User: The target is a bacterial carrier domain-containing protein, and the site is a largely helical surface. My binder is a nanobody, and both chains are numbered sequentially.

Target: MTKDDVFAAVKEVILDTLPDLDASLVTPERSLSELGANSVDRAEIVVSSMAALRVKASALELREAKNIGGLVDILHGKTEVRA

Starting nanobody: QVQLVESGGGLVQAGGSLRLSCAVSGRTSSILSMGWFRQAPGKEREFVATIFPIIDLILYADSVKGRFTISRDTAKNMVFLQMNSLKIEDTALYYCAVDLPPGGGSRFRSGKYKYWGQGTQVTVSS

Computed backbone of the complex, before any changes:
Amino acid sequence: MTKDDVFAAVKEVILDTLPDLDASLVTPERSLSELGANSVDRAEIVVSSMAALRVKASALELREAKNIGGLVDILHGKTEVRA
Amino acid sequence: QVQLVESGGGLVQAGGSLRLSCAVSGRTSSILSMGWFRQAPGKEREFVATIFPIIDLILYADSVKGRFTISRDTAKNMVFLQMNSLKIEDTALYYCAVDLPPGGGSRFRSGKYKYWGQGTQVTVSS
């Protein structure tokens, strides 16, 4: 999968989890906290994104993500290893 | 596809303990999260505790941390909530819920749990 494909999948999960969110605010530079996600929302977004991409990442690896772009990078790397 | 049956509610004195059980049947291999929620009279339903099995993460509401423990028996498809040091404020209808992956995307955009039990009443008296 391309990084753009991974971002699109993650963005869909974010919008499903935070249904009142303006789609234009979902950018790689933003964090989930900045978009109004509480700790349960963030866990749901991460787990749902892994399920959608059919990849697994540890909680430790996922803590390295500072923003949506960082999350996408981690998950994209996992799609390349499983290919 | 998934059915949930809660049990273990009842009347208990403040400071006491109860253990809630949730029997989960159907397709359980794709569950993203499993949890307990509660609704007191006149209040909105609130989060109590959730397990995210894929990332091995458990989260609790601040109001129950240190008193409640969520656990899972994967072989029996059971979810439990051990409630200790119960307070009058814990009085509520307690629901078990599960979340599954969206089949071709989430059609409802709620991000909410899709499958719920009917609830079991917990009443804490002084």

How do they meet?

Expert: Every structure and outcome here is computed, with nothing measured. Binder Phe52 in CDR2 rests on target Ala43, Glu44 and Val47, while its neighbours Ile54 and Ile55 reach target Met50. The binder's framework residues Phe47 and Leu59 cover target Val40.

User: Rank the candidate I54W/R109I against the starting nanobody: which binds more strongly?

Expert: The start is predicted to be far stronger. Binder Ile54 lies against target Met50, and binder Arg109 grazes target Asp16 and Pro19. The candidate has no reliable placement, so crowding by tryptophan is only a guess.

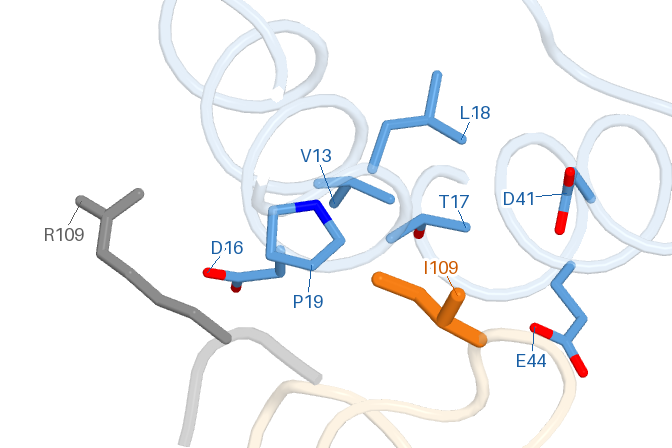
R109I overlaid on the earlier pose near target Asp16 and Pro19, with the old side chain gray, the new orange and target residues blue. These views use one predicted model apiece and draw its polar contacts as dashes; the text follows the consensus of the predictions, so the two can differ.

User: Does S106G/Y113F bind more tightly than the running best?

Expert: Yes, predicted binding is tighter, and both mutations carry forward. Binder Tyr113 only brushes target Glu44, whereas phenylalanine settles against it, perhaps helped by losing the hydroxyl. Binder position 106 makes no lasting contact either way, though glycine could alter the loop.

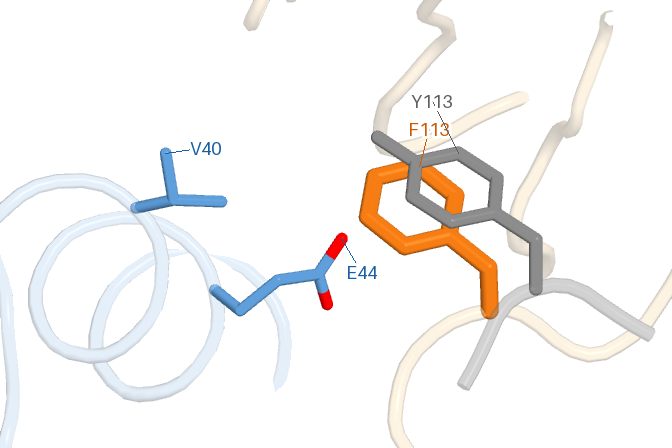
Y113F beside target Val40 and Glu44.

User: True or false: I54A/P101L changes binding very little.

Expert: False; modelled binding deteriorates sharply. Binder position 54 trades a faint contact with target Met50 for one with Val47, and binder Leu101 meets target Ala51 as proline does. Binder Ile55 gains contact with target Met50, but binder Leu32 leaves target Ala51 and binder Ser33 loses its hydrogen bond to target Glu44, possibly outweighing that gain.

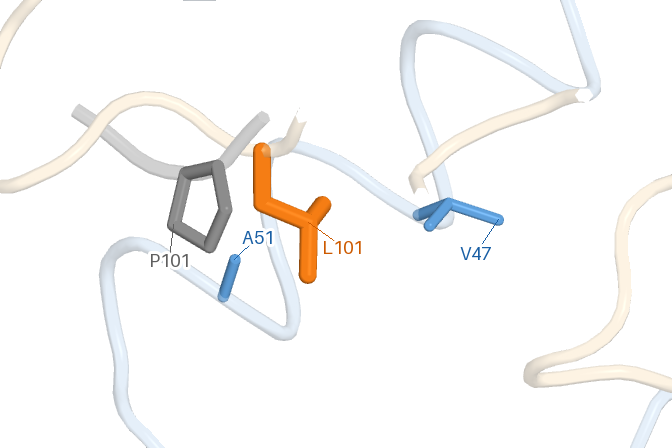
P101L with target Val47 and Ala51.

User: Does F52V/F113H leave binding better or worse?

Expert: Far worse in the prediction, with no dependable pose. Valine probably cannot span target Ala43, Glu44 and Val47 as binder Phe52 does, and histidine makes the ring facing target Glu44 more polar.

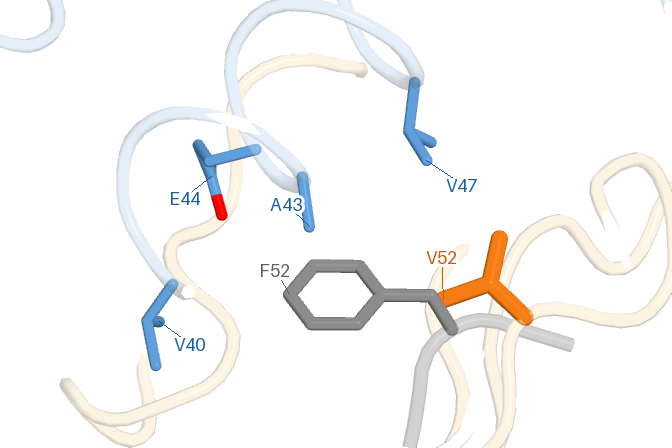
F52V with target Ala43, Glu44 and Val47.

User: Characterise the effect of I54V/I55N.

Expert: Strongly unfavourable, as computed. In the running best, binder Ile54 skims target Met50 and binder Ile55 sits on target Val47. The candidate's placement is uncertain, but smaller or polar side chains plausibly cover this hydrophobic patch poorly.

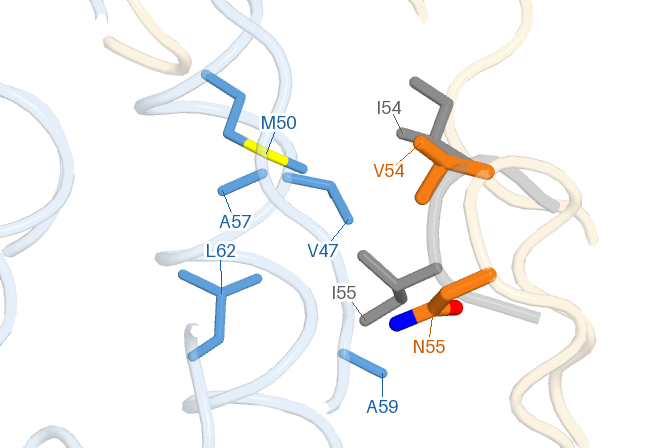
I54V/I55N overlaid on the earlier pose near target Val47 and Met50.

User: Which binds more strongly, F52R/P101S/S110G/F113L or the running best?

Expert: The running best, by a wide predicted margin. Binder Phe52, Pro101, Ser110 and Phe113 touch target Val47, Ala51, Asp16 (lightly) and Glu44, respectively. No convincing complex emerges after their replacement; burying arginine's charge or loosening CDR3 could contribute.

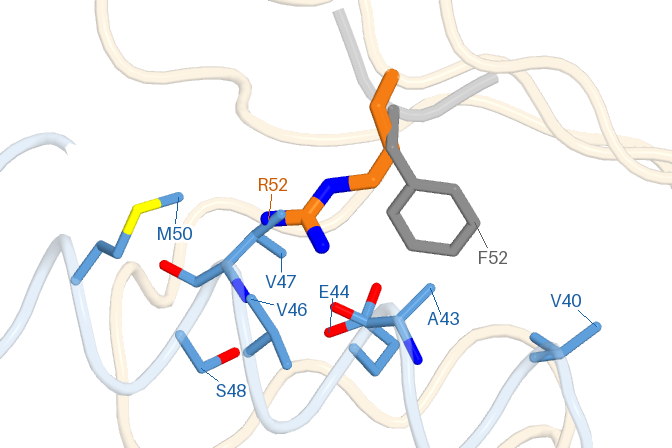
F52R overlaid on the earlier pose near target Ala43, Glu44 and Val47.

User: Does S33E/F52Y/L59K/S110K tighten binding?

Expert: No; expected binding is much weaker, and the pose is unresolved. Binder Ser33 hydrogen-bonds to target Glu44, which glutamate might repel. Lysine also puts charge where binder Leu59 covers target Ser39 and Val40. Neither effect is separable from the other mutations.

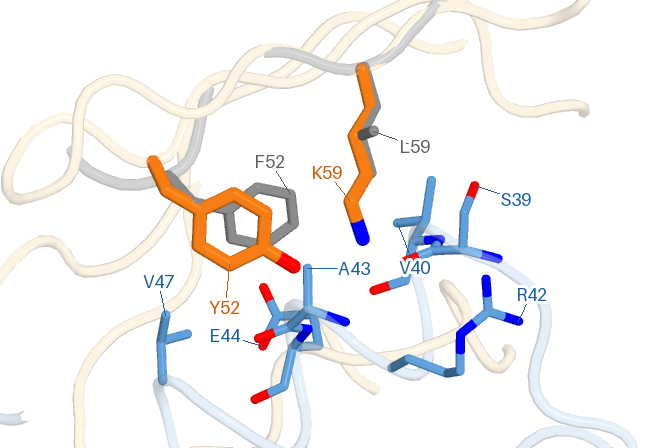
F52Y/L59K overlaid on the earlier pose near target Ser39, Val40 and Ala43.

User: True or false: F52D/R109L makes little difference.

Expert: False; predicted binding falls steeply, leaving no trustworthy pose. Aspartate removes binder Phe52's broad packing surface and may repel target Glu44. Leucine meanwhile removes binder Arg109's positive charge near target Asp16.

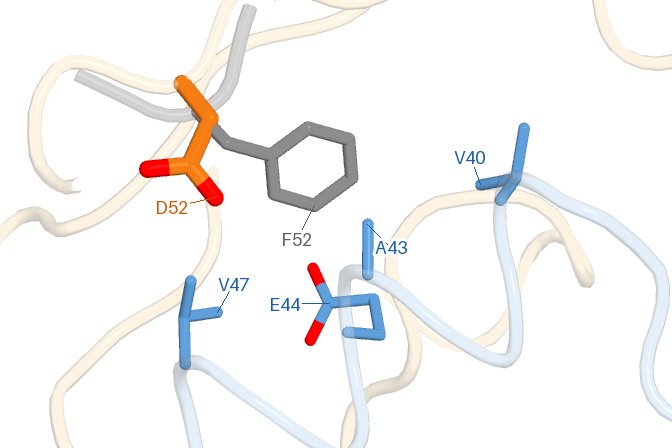
F52D overlaid on the earlier pose near target Glu44 and Val47.

User: Tell me whether I54A/D99L/G105A/R109S binds better or worse.

Expert: Better, by prediction, making it the running best. Binder Asp99 holds a negative charge near target Glu44; leucine packs against that residue instead, plausibly relieving repulsion. The pose shifts: binder Lys114 forms a salt bridge with target Glu44, binder Ser33 loses its hydrogen bond there, and binder Leu32 reaches target Ser48. Binder Ala54, Ala105 and Ser109 make no persistent contacts, but credit belongs to the whole set.

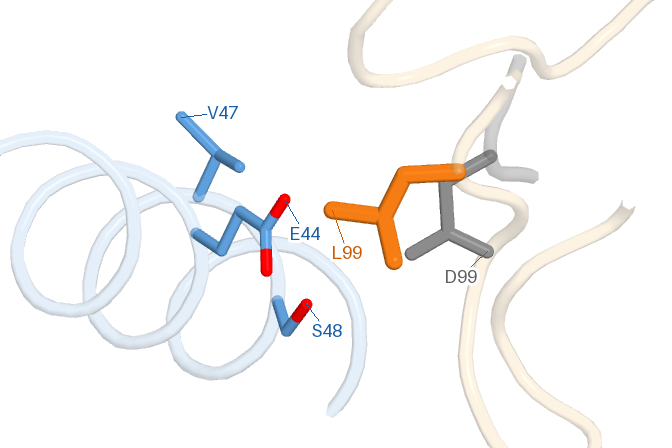
D99L with target Glu44, Val47 and Ser48.

User: What is the effect of L32F/L99K/P101M/S110R?

Expert: Very unfavourable in the model, with no credible pose. Binder Leu32 fits against target Val47, Ser48 and Ala51, where phenylalanine may be too bulky. Lysine might complement target Glu44, but could sacrifice binder Leu99's packing.

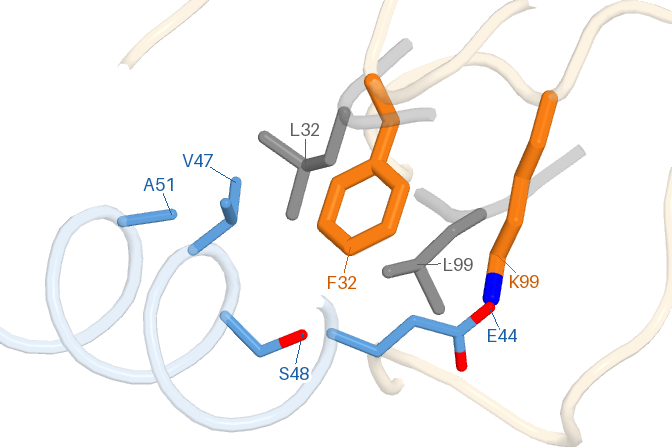
L32F/L99K with target Glu44, Val47, Ser48 and Ala51.

User: Rank L32F/F52Q/P101L/F113M against the running best.

Expert: The running best is predicted to bind far more strongly. Binder Leu32 and Phe52 both lean on target Val47. Enlarging one while making the other polar may spoil that fit, though the candidate cannot be placed reliably.

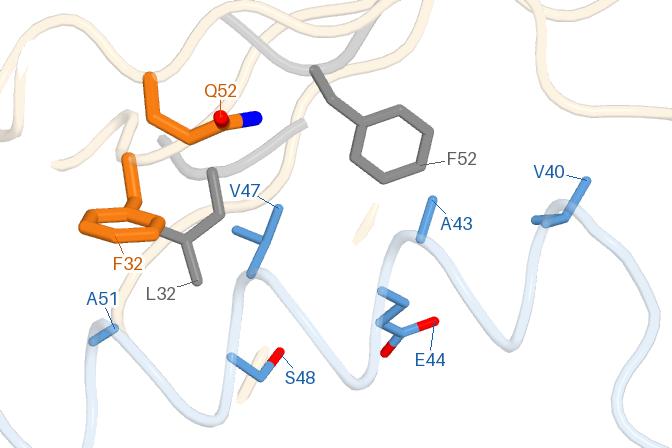
L32F/F52Q with target Ala43, Val47 and Ala51.

User: Is L32M/P102V/S110V/F113Y a tighter binder?

Expert: No; computed binding is far weaker. In the running best, binder Leu32 and Pro102 share target Ser48, while binder Ser110 and, faintly, Phe113 touch target Asp16. Without a settled candidate pose, the contacts don't explain the drop.

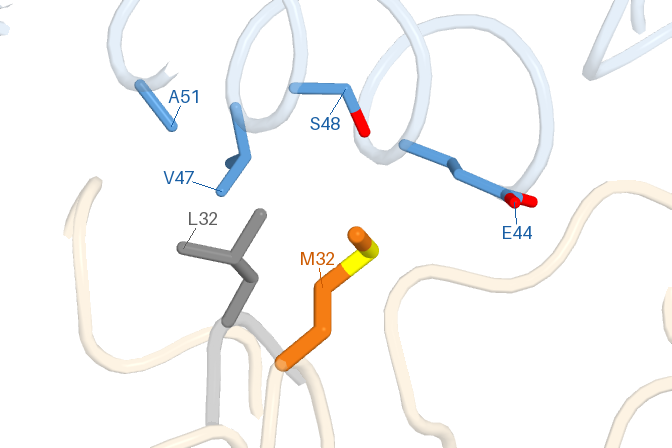
L32M with target Val47, Ser48 and Ala51.

User: True or false: P102I/S110V leaves binding nearly unchanged.

Expert: False; predicted binding improves, and both mutations are kept. Binder Ile102 gives up proline's contacts with target Ser48 and Ala52. Binder position 110 moves from target Asp16 to Glu12 and Val13, whose nonpolar portions plausibly suit valine. Binder Phe108 reaches target Asp5, and binder Lys112 gains a salt bridge to target Asp16 and a hydrogen bond to Thr17. S110V also appears in the previous candidate, so the accompanying mutations matter.

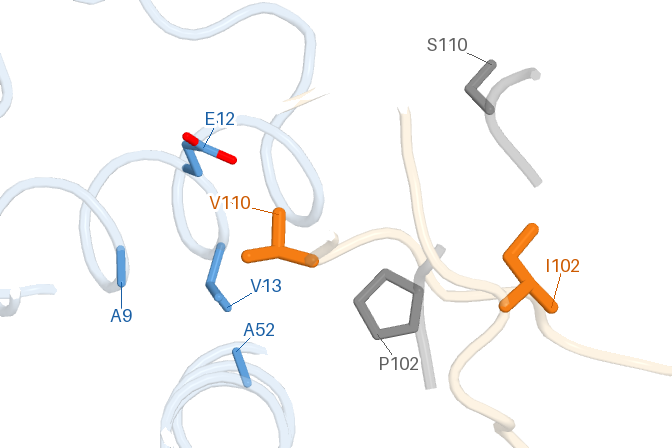
P102I/S110V near target Glu12, Val13 and Ala52, with the old binder overlaid on the new pose.

User: Is binding better or worse with S33N/R107P?

Expert: Much worse, as modelled, with no clear pose. Binder Ser33 has no stable contact now, but binder Arg107 makes a salt bridge to target Asp5 and a backbone hydrogen bond to Glu12. Proline lacks both the charge and a backbone NH, potentially disrupting each.

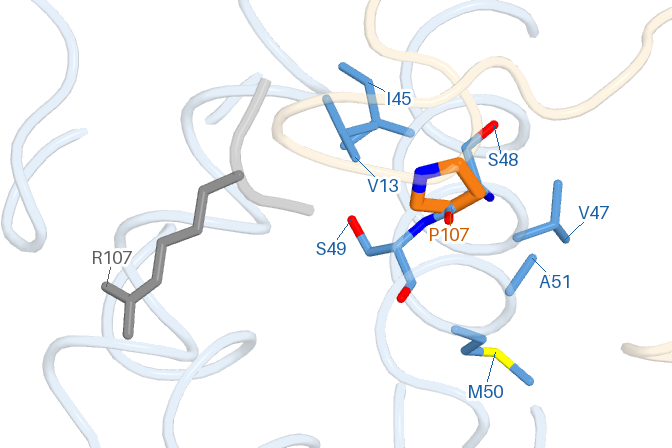
R107P overlaid on the earlier pose, with target Val13, Ile45 and Ser48.

User: Characterise P101L/R107P.

Expert: Unfavourable: predicted binding suffers. Binder Leu101 gains a contact with target Ala51, but binder Pro107 loses arginine's links to target Asp5 and Glu12. Although binder Lys112 adds packing against target Asp16, binder Leu32, Phe108 and Val110 leave target Val47, Ala8 and Glu12, respectively. Both R107P candidates fare worse, suggesting the arginine matters.

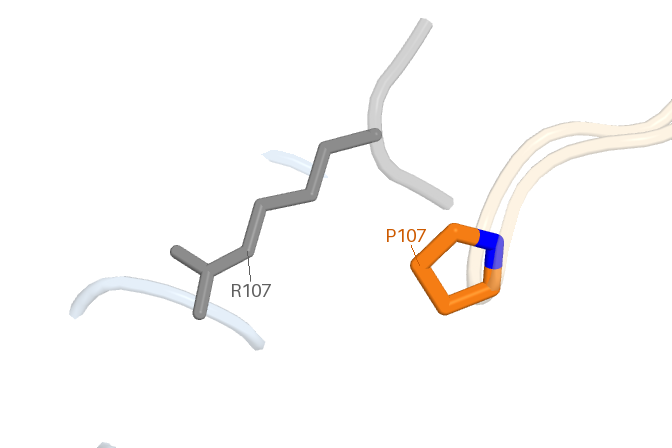
R107P with the old binder overlaid on the new pose and no target residue close enough to draw.

User: Which is stronger, P101L/F113A or the running best?

Expert: The running best, according to the prediction. Binder Leu101 again picks up target Ala51, and binder position 113 has no consistent contact before or after. Yet binder Arg107 loses target Asp5 and binder Phe108 loses target Ala8, suggesting an indirect change in loop shape.

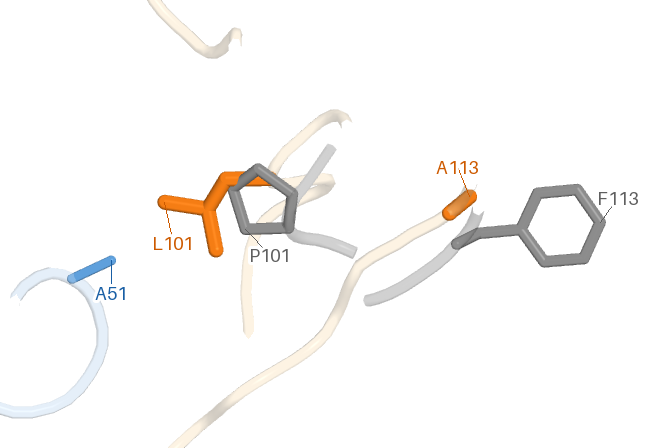
P101L/F113A with target Ala51.

User: Which design is best overall?

Expert: The one carrying I54A/D99L/P102I/G105A/S106G/R109S/S110V/Y113F, predicted to bind far better than the start, with a confidently modelled interface.

Final sequence: QVQLVESGGGLVQAGGSLRLSCAVSGRTSSILSMGWFRQAPGKEREFVATIFPAIDLILYADSVKGRFTISRDTAKNMVFLQMNSLKIEDTALYYCAVLLPIGGAGRFSVGKFKYWGQGTQVTVSS

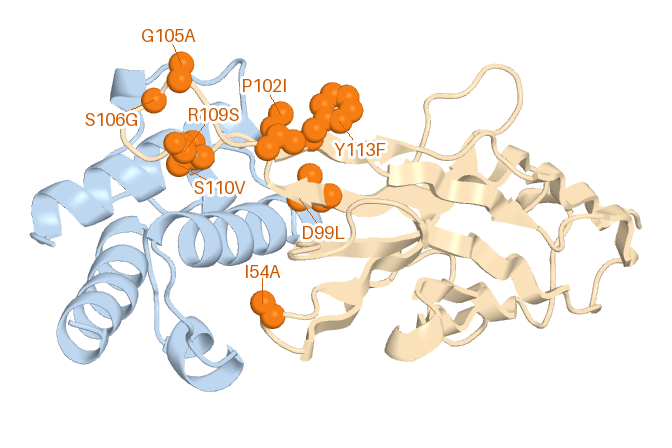
The final complex, with the target pale blue, the binder pale orange and mutated side chains as orange spheres.

User: What does this target want from a binder?

Expert: The predictions favour hydrophobic cover for target Val40, Ala43, Val47 and Met50, supplied by the binder's aromatic Phe47 and Phe52 and aliphatic Leu32, Ile55 and Leu59. Beside target Glu44, they favour uncharged Leu99 and positive Lys114 on the binder. In its CDR3, positive Arg107 and Lys112 pair with target Asp5 and Asp16, while the binder's nonpolar Phe108 and Val110 cover target Ala8, Ala9 and Val13.

They disfavour binder acids near target Glu44, replacing binder Phe52 or Leu32, polar residues at binder positions 55 and 59, and proline at 107. Every candidate replacing binder Pro101 also fares worse. Since all mutations come in combinations, these individual preferences remain inferences.